An arginine set in a strand, with isoleucine, methionine and tyrosine side chains on strands nearby, marks this site on the T9SS type A sorting domain-containing protein from Phaeodactylibacter sp. The binder is an antibody Fv. All structures and outcomes here come from computation, not from measurement.

Target sequence: MQTIKPPIEQAKRGKQAAELRISPNPARELLTVILPDHLTTGQLELYDMQGRQILQRTLVSQRSEVRLPGVQGVYIVMIYTSDSNLLHRQLLVIQ

Starting design: VH: QVQLVQSGAEVKKPGASVKVSCKASGYTFTNYFINWVRQAPGQGLEWIGVIRALNGNTWLDQKFKDRVTITVDKSTSTAYMELSSLRSEDTAVYYCARDSMGLLAFDYWGQGTLVTVSS VL: EIVLTQSPATLSLSPGERATLSCRASESVLDNGINYLNWFQQKPGQPPKLLIHAGSYLHSGVPSRFSGSGSGTDFTLTISSLEPEDFAVYFCQQSVNNIYTFGGGTKVEIK

Modelled complex:
């Protein structure tokens, strides 16, 4: 299907989930983020289901641990390259 | 409070162009996308395209690709949509809408701009 | 392209009645746990207003009589007890992948 996309190249790059990993899900206190090969930096954003940004973190290594908010609920996690291209979008449950 | 305020109604002849503006306020303009959607009288909603306010990158529905230009002016927090080679079937209300990056949902809409194309 | 089919086209009801509106997608709109299906309300002469996002999540300020359900391809908007201001046209919209498309709408009109 040929349509013009938002910068989410990206639905495809998110489908590269075999290289990019976010665990655990559900999570409690910490989220481990593994960026795709060749990437050692990135950005993480966490949104609640009202669309409010809860957390923004610069990822400074291929493997990062991110401390999560203590409020249980359903969230959306988004991972970007350092130049703001979306790599991954996923539902995250915090318990 | 978030607002999107659009320019006023336009009456155009076939073959002309129209440029509709959408001024945003109440939020950080560059953190969001702006979408353009139209609705012909008595008809449903039709997506035209989207712009990332941060960098000006655009994505357009294929049927508009050759006739539509979407731009932003970050200094005035304003998005623009220009539609060229107007035809009578382009008569519609044109809306801008803010796209929530986390939800991909159009959470705030402009008031609409009626564009009438008649001979 | 993902086609959204809304039914019924018109729903004639009285205030206080329950409204059930259907939206069916030609392909799944579920991706990484997120249902990319939104619901909008539109009254004559007004822009659409977001009611529900991600299939079932109520947008801020929307009355609790509105609810969304479903996953994948089959979605439902329910208005538990119609108020006079709820007589309007309702659209579903999908935003999965690269395609933003709208359903044809369901008009909820007073009987």

Numbering is sequential along each chain. Binder residues carry VH or VL, and the rest belong to the target. At the start, CDR-H3 and CDR-L1 meet around that arginine, R89. CDR-H2 reaches S84 and the N-terminal stretch, while CDR-L2 lies against M49 and Q50.

## Round 1: VH R52W

With VH R52W, predicted affinity decreases sharply. The CDR-H2 arginine hydrogen-bonds to the backbone of S84, whereas the tryptophan variant cannot be placed reliably on the target. The broad ring may not fit here. The starting design is retained.

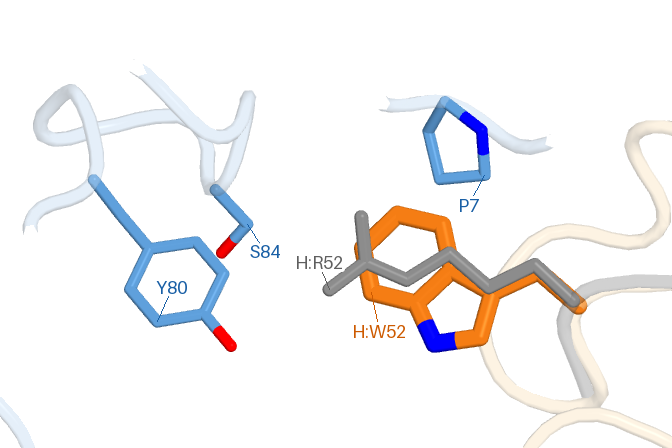
VH R52W laid onto the earlier pose, with the old side chain gray, the new one orange, and target P7, Y80 and S84 blue. Here and below, any dashes link polar atoms that lie close in one sampled model; the discussion ignores those that don't recur across predictions.

## Round 2: VL I34R

VL I34R is predicted to be strongly deleterious. The CDR-L1 isoleucine nestles among I76, R89, Q90 and L91, and its replacement leaves no dependable model of the complex. Arginine probably spoils nonpolar packing while bringing a positive charge next to R89. It is discarded.

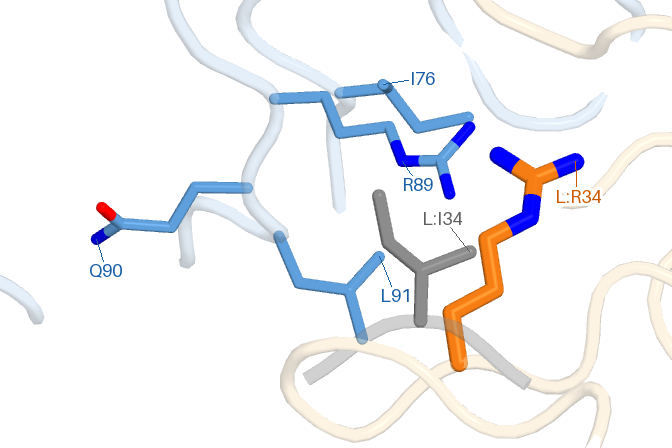
VL I34R with target I76, R89, Q90 and L91.

## Round 3: VH M101P

Computed binding goes up with VH M101P. In CDR-H3, methionine lies against Y80. Proline contacts Y47 and M78 instead and preserves the backbone hydrogen bond to R89. Its compact ring may suit this hydrophobic patch while stiffening the loop. This becomes the best design so far.

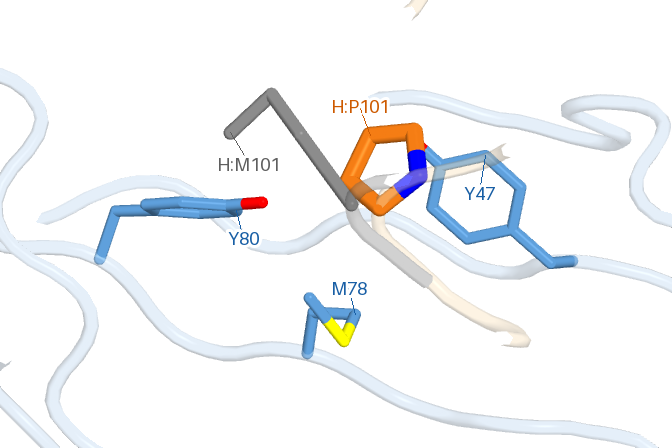
VH M101P with target Y47, M78 and Y80.

## Round 4: VH T58I

VH T58I is predicted to be neutral. The CDR-H2 threonine only grazes Q2 and T3, while isoleucine rests against T3 and I4 in a shifted pose. Closer packing on the N-terminal stretch apparently brings no net gain, so threonine stays.

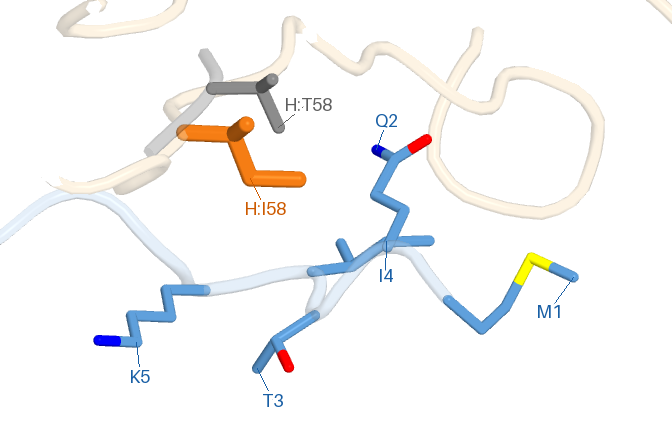
VH T58I beside target residues M1 to K5.

## Round 5: VH G102P

Predicted affinity increases greatly with VH G102P. The CDR-H3 glycine makes only glancing contact with Y47, I76, M78 and R89. Proline settles onto Y47 and I76, and elsewhere VL D31 gains a salt bridge to K12. The ring likely fills space over a hydrophobic surface and restrains a flexible backbone. The best design so far now carries VH M101P + G102P.

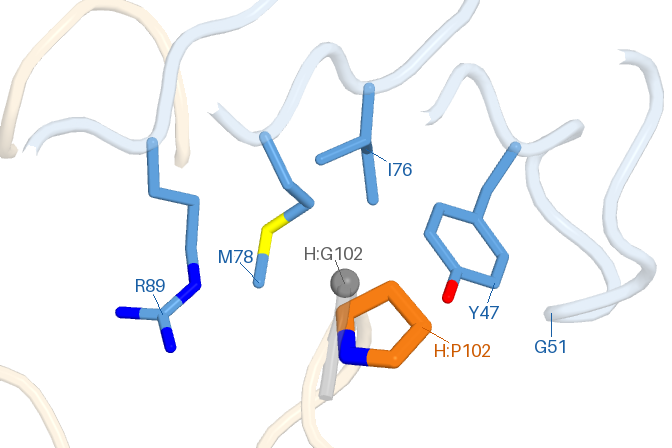
VH G102P with target Y47, G51, I76, M78 and R89.

## Round 6: VH L103P

Computed binding goes down with VH L103P. This CDR-H3 leucine covers G51, but proline finds no lasting contact, and the pose moves. R89 loses its hydrogen bond with the VH P101 backbone and its packing with VH L104. VL D31 switches its salt bridge from K12 to R89, VL Y36 hydrogen-bonds to R89, and VH P101 meets Y47, but these gains seem not to compensate. Leucine is kept.

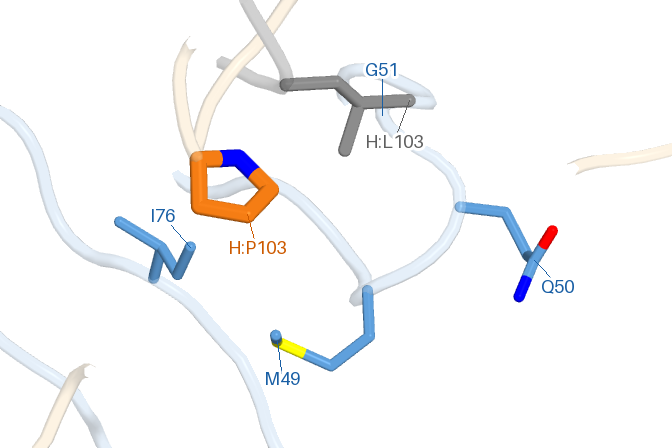
VH L103P with target M49, Q50, G51 and I76.

## Round 7: VL D31L

VL D31L leaves predicted affinity about the same. The CDR-L1 aspartate lies against K12 and pairs with its charge, whereas leucine contacts G14 in an altered pose. The salt bridge thus looks replaceable, which suggests it is not the main source of the gain in round 5. The substitution is not adopted.

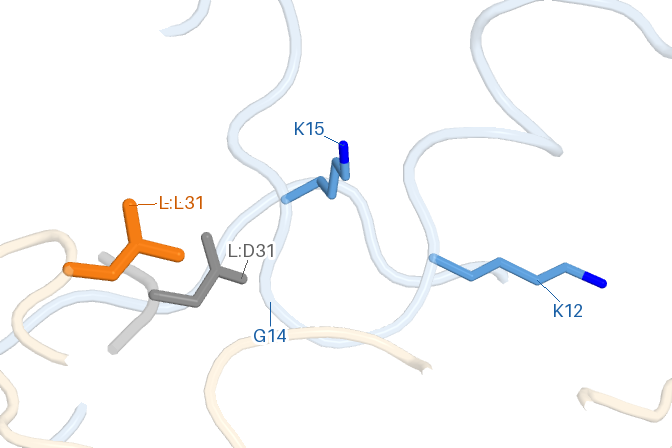
VL D31L with target K12, G14 and K15.

## Round 8: VH L103H

With VH L103H, computed binding goes down steeply. Histidine gives up leucine's contact with G51 and merely brushes I8 and R89. As the pose shifts, VH S100 takes over G51, VH P101 meets Y47, and the backbone hydrogen bond to R89 passes from VH P101 to VH P102. The packing of VH L104 on R89 and the K12 salt bridge are lost. Together with round 6, this suggests that leucine's nonpolar shape helps seat the whole loop, and it stays.

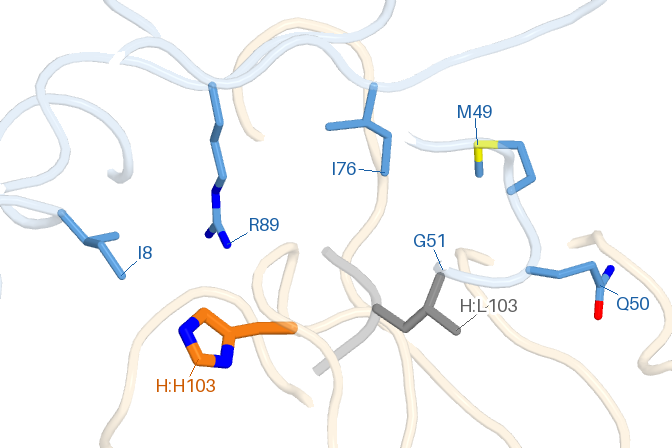
VH L103H with target I8, M49, Q50, G51, I76 and R89.

## Round 9: VL Y100K

The predicted effect of VL Y100K is neutral. Although this CDR-L3 tyrosine touches P6 at the start, it has no stable target contact in the best design so far, and lysine makes none either. The pose moves and the K12 salt bridge opens at no evident cost. Tyrosine remains.

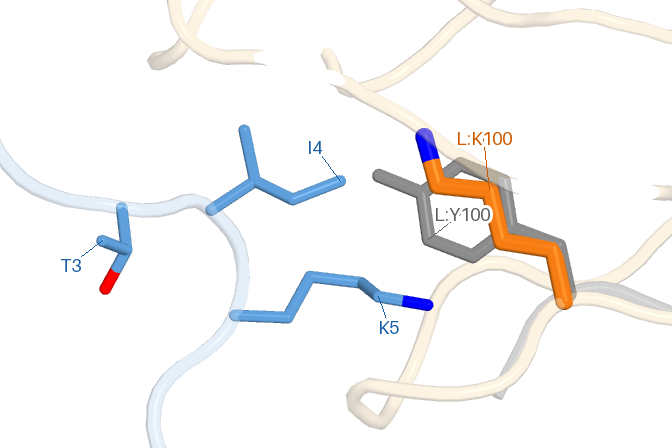
VL Y100K with target T3, I4 and K5.

## Round 10: VL H53N

Computed binding holds steady with VL H53N. The framework histidine hydrogen-bonds to the backbone of M49, a residue the shorter asparagine scarcely reaches. The shifted pose lacks the K12 salt bridge but brings VL Y57 against V74, which may offset the losses. Histidine is retained.

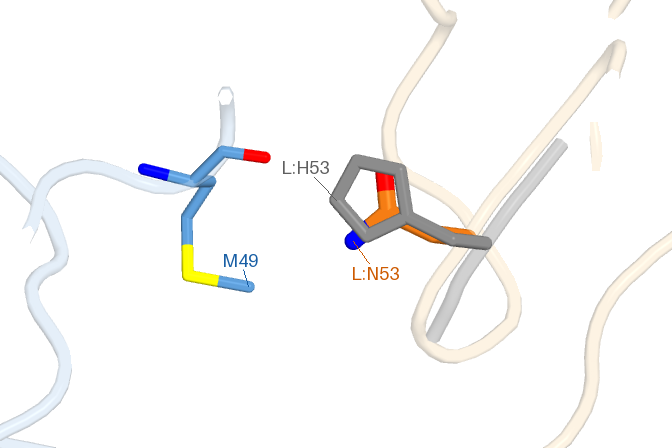
VL H53N with target M49.

## Round 11: VH R52T

VH R52T makes little difference to predicted affinity. Arginine's hydrogen bond and packing with S84 give way to a faint contact with I4, the pose changes, and the K12 salt bridge is lost. The S84 contact therefore seems dispensable, pointing to bulk as tryptophan's problem, although round 1 predates the prolines. Threonine is not carried forward.

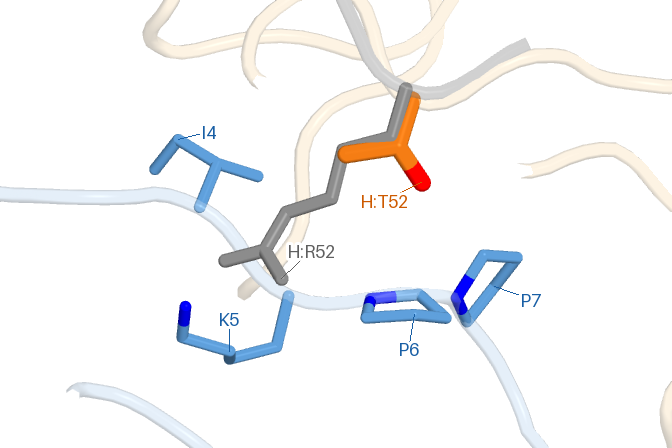
VH R52T, with the old binder laid onto the new pose, beside target I4, K5, P6 and P7.

## Round 12: VL G33F

VL G33F is predicted to be deleterious. The CDR-L1 glycine just reaches L91. Phenylalanine leans on Q90, and the K12 salt bridge disappears. Neutral variants lose that bridge too, so the contacts do not explain the decline. Glycine may allow a loop shape that suits its neighbours, VL N32 and VL I34, and it is kept.

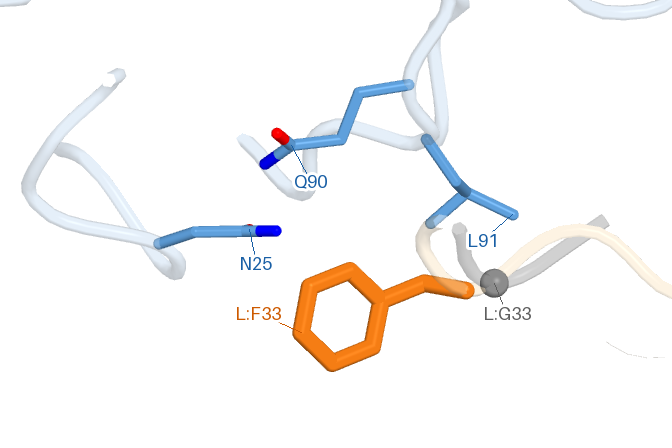
VL G33F with target N25, Q90 and L91.

## Round 13: VL Y36K

Predicted affinity is essentially unchanged by VL Y36K. The CDR-L1 tyrosine rests on R89, while lysine puts a like charge close to it. The pose shifts and the K12 salt bridge breaks. These contacts leave the lack of a penalty unexplained. The design keeps tyrosine.

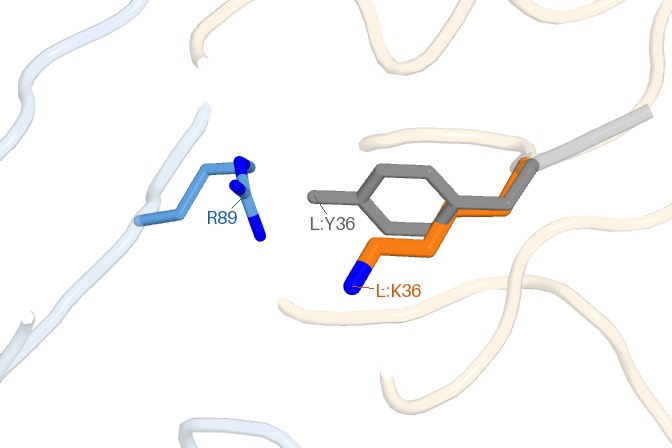
VL Y36K with target R89.

## Round 14: VL L58M

With VL L58M, computed binding stays level. The CDR-L2 leucine hardly contacts Q50, whereas methionine hydrogen-bonds to it through its own backbone. Leucine makes such a bond in the starting design, so side-chain identity probably matters little. The substitution is set aside.

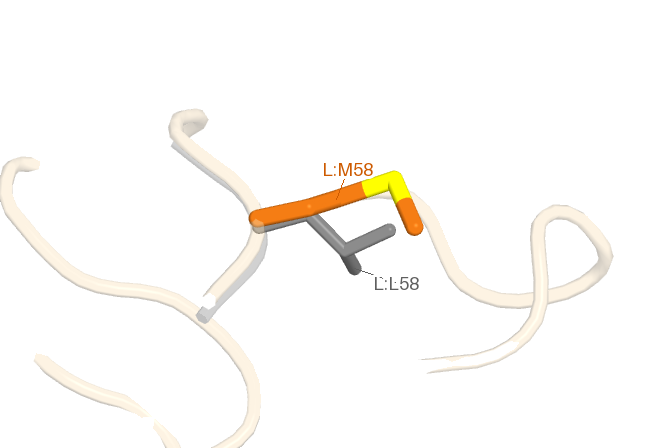
VL L58M, with no target residue near enough to draw.

## Round 15: VL N97D

VL N97D is predicted to be neutral. Neither asparagine nor aspartate keeps a target contact at this CDR-L3 position, which may explain the tolerance despite a shifted pose and loss of the K12 salt bridge. Asparagine stays.

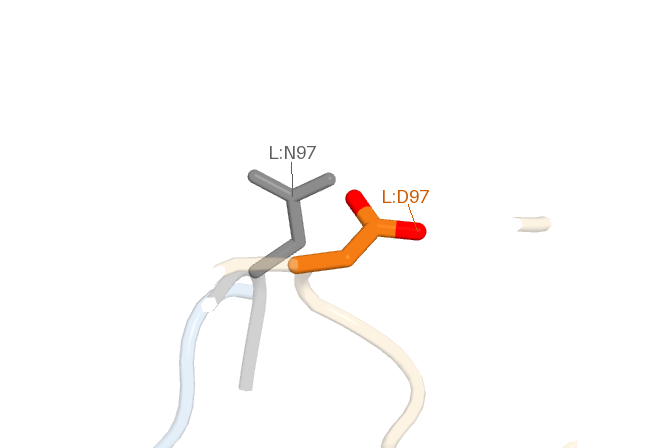
VL N97D, with no target residue within drawing range.

## Final design

The best design overall is VH M101P + G102P, whose predicted affinity is far above that of the start and whose interface is modelled with confidence.

Final sequence: VH: QVQLVQSGAEVKKPGASVKVSCKASGYTFTNYFINWVRQAPGQGLEWIGVIRALNGNTWLDQKFKDRVTITVDKSTSTAYMELSSLRSEDTAVYYCARDSPPLLAFDYWGQGTLVTVSS VL: EIVLTQSPATLSLSPGERATLSCRASESVLDNGINYLNWFQQKPGQPPKLLIHAGSYLHSGVPSRFSGSGSGTDFTLTISSLEPEDFAVYFCQQSVNNIYTFGGGTKVEIK

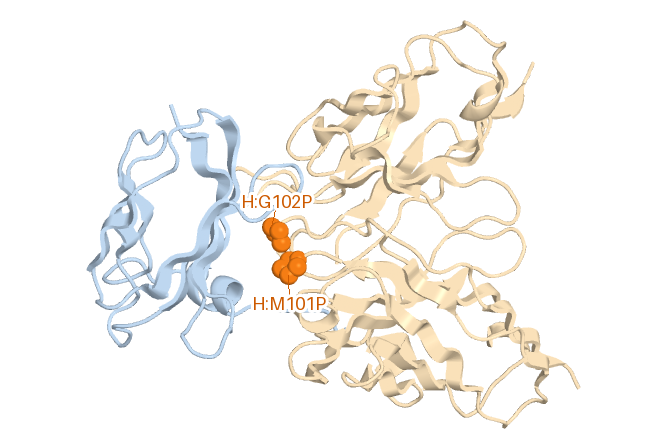
The final complex, with the target pale blue, the binder pale orange and the side chains of VH M101P + G102P as orange spheres.

## What this target wants

The predictions favor a compact, nonpolar CDR-H3 beside R89 and the hydrophobic patch around Y47 and I76. Proline suits VH 101, whose backbone bonds to R89, and VH 102, where the ring covers the patch. Leucine is preferred at VH 103, over G51, and VH L104 flanks R89.

In CDR-L1, they favor glycine at VL 33 and hydrophobic isoleucine at VL 34. VL N32 hydrogen-bonds to the backbones of R89 and L91, though, like VH L104, it is never varied. The K12 salt bridge and the side-chain contacts of VH R52, VL Y36 and VL H53 each appear replaceable.

The substitutions to avoid, according to the predictions, are bulky aromatics at VH 52 or VL 33, arginine at VL 34, and proline or histidine at VH 103.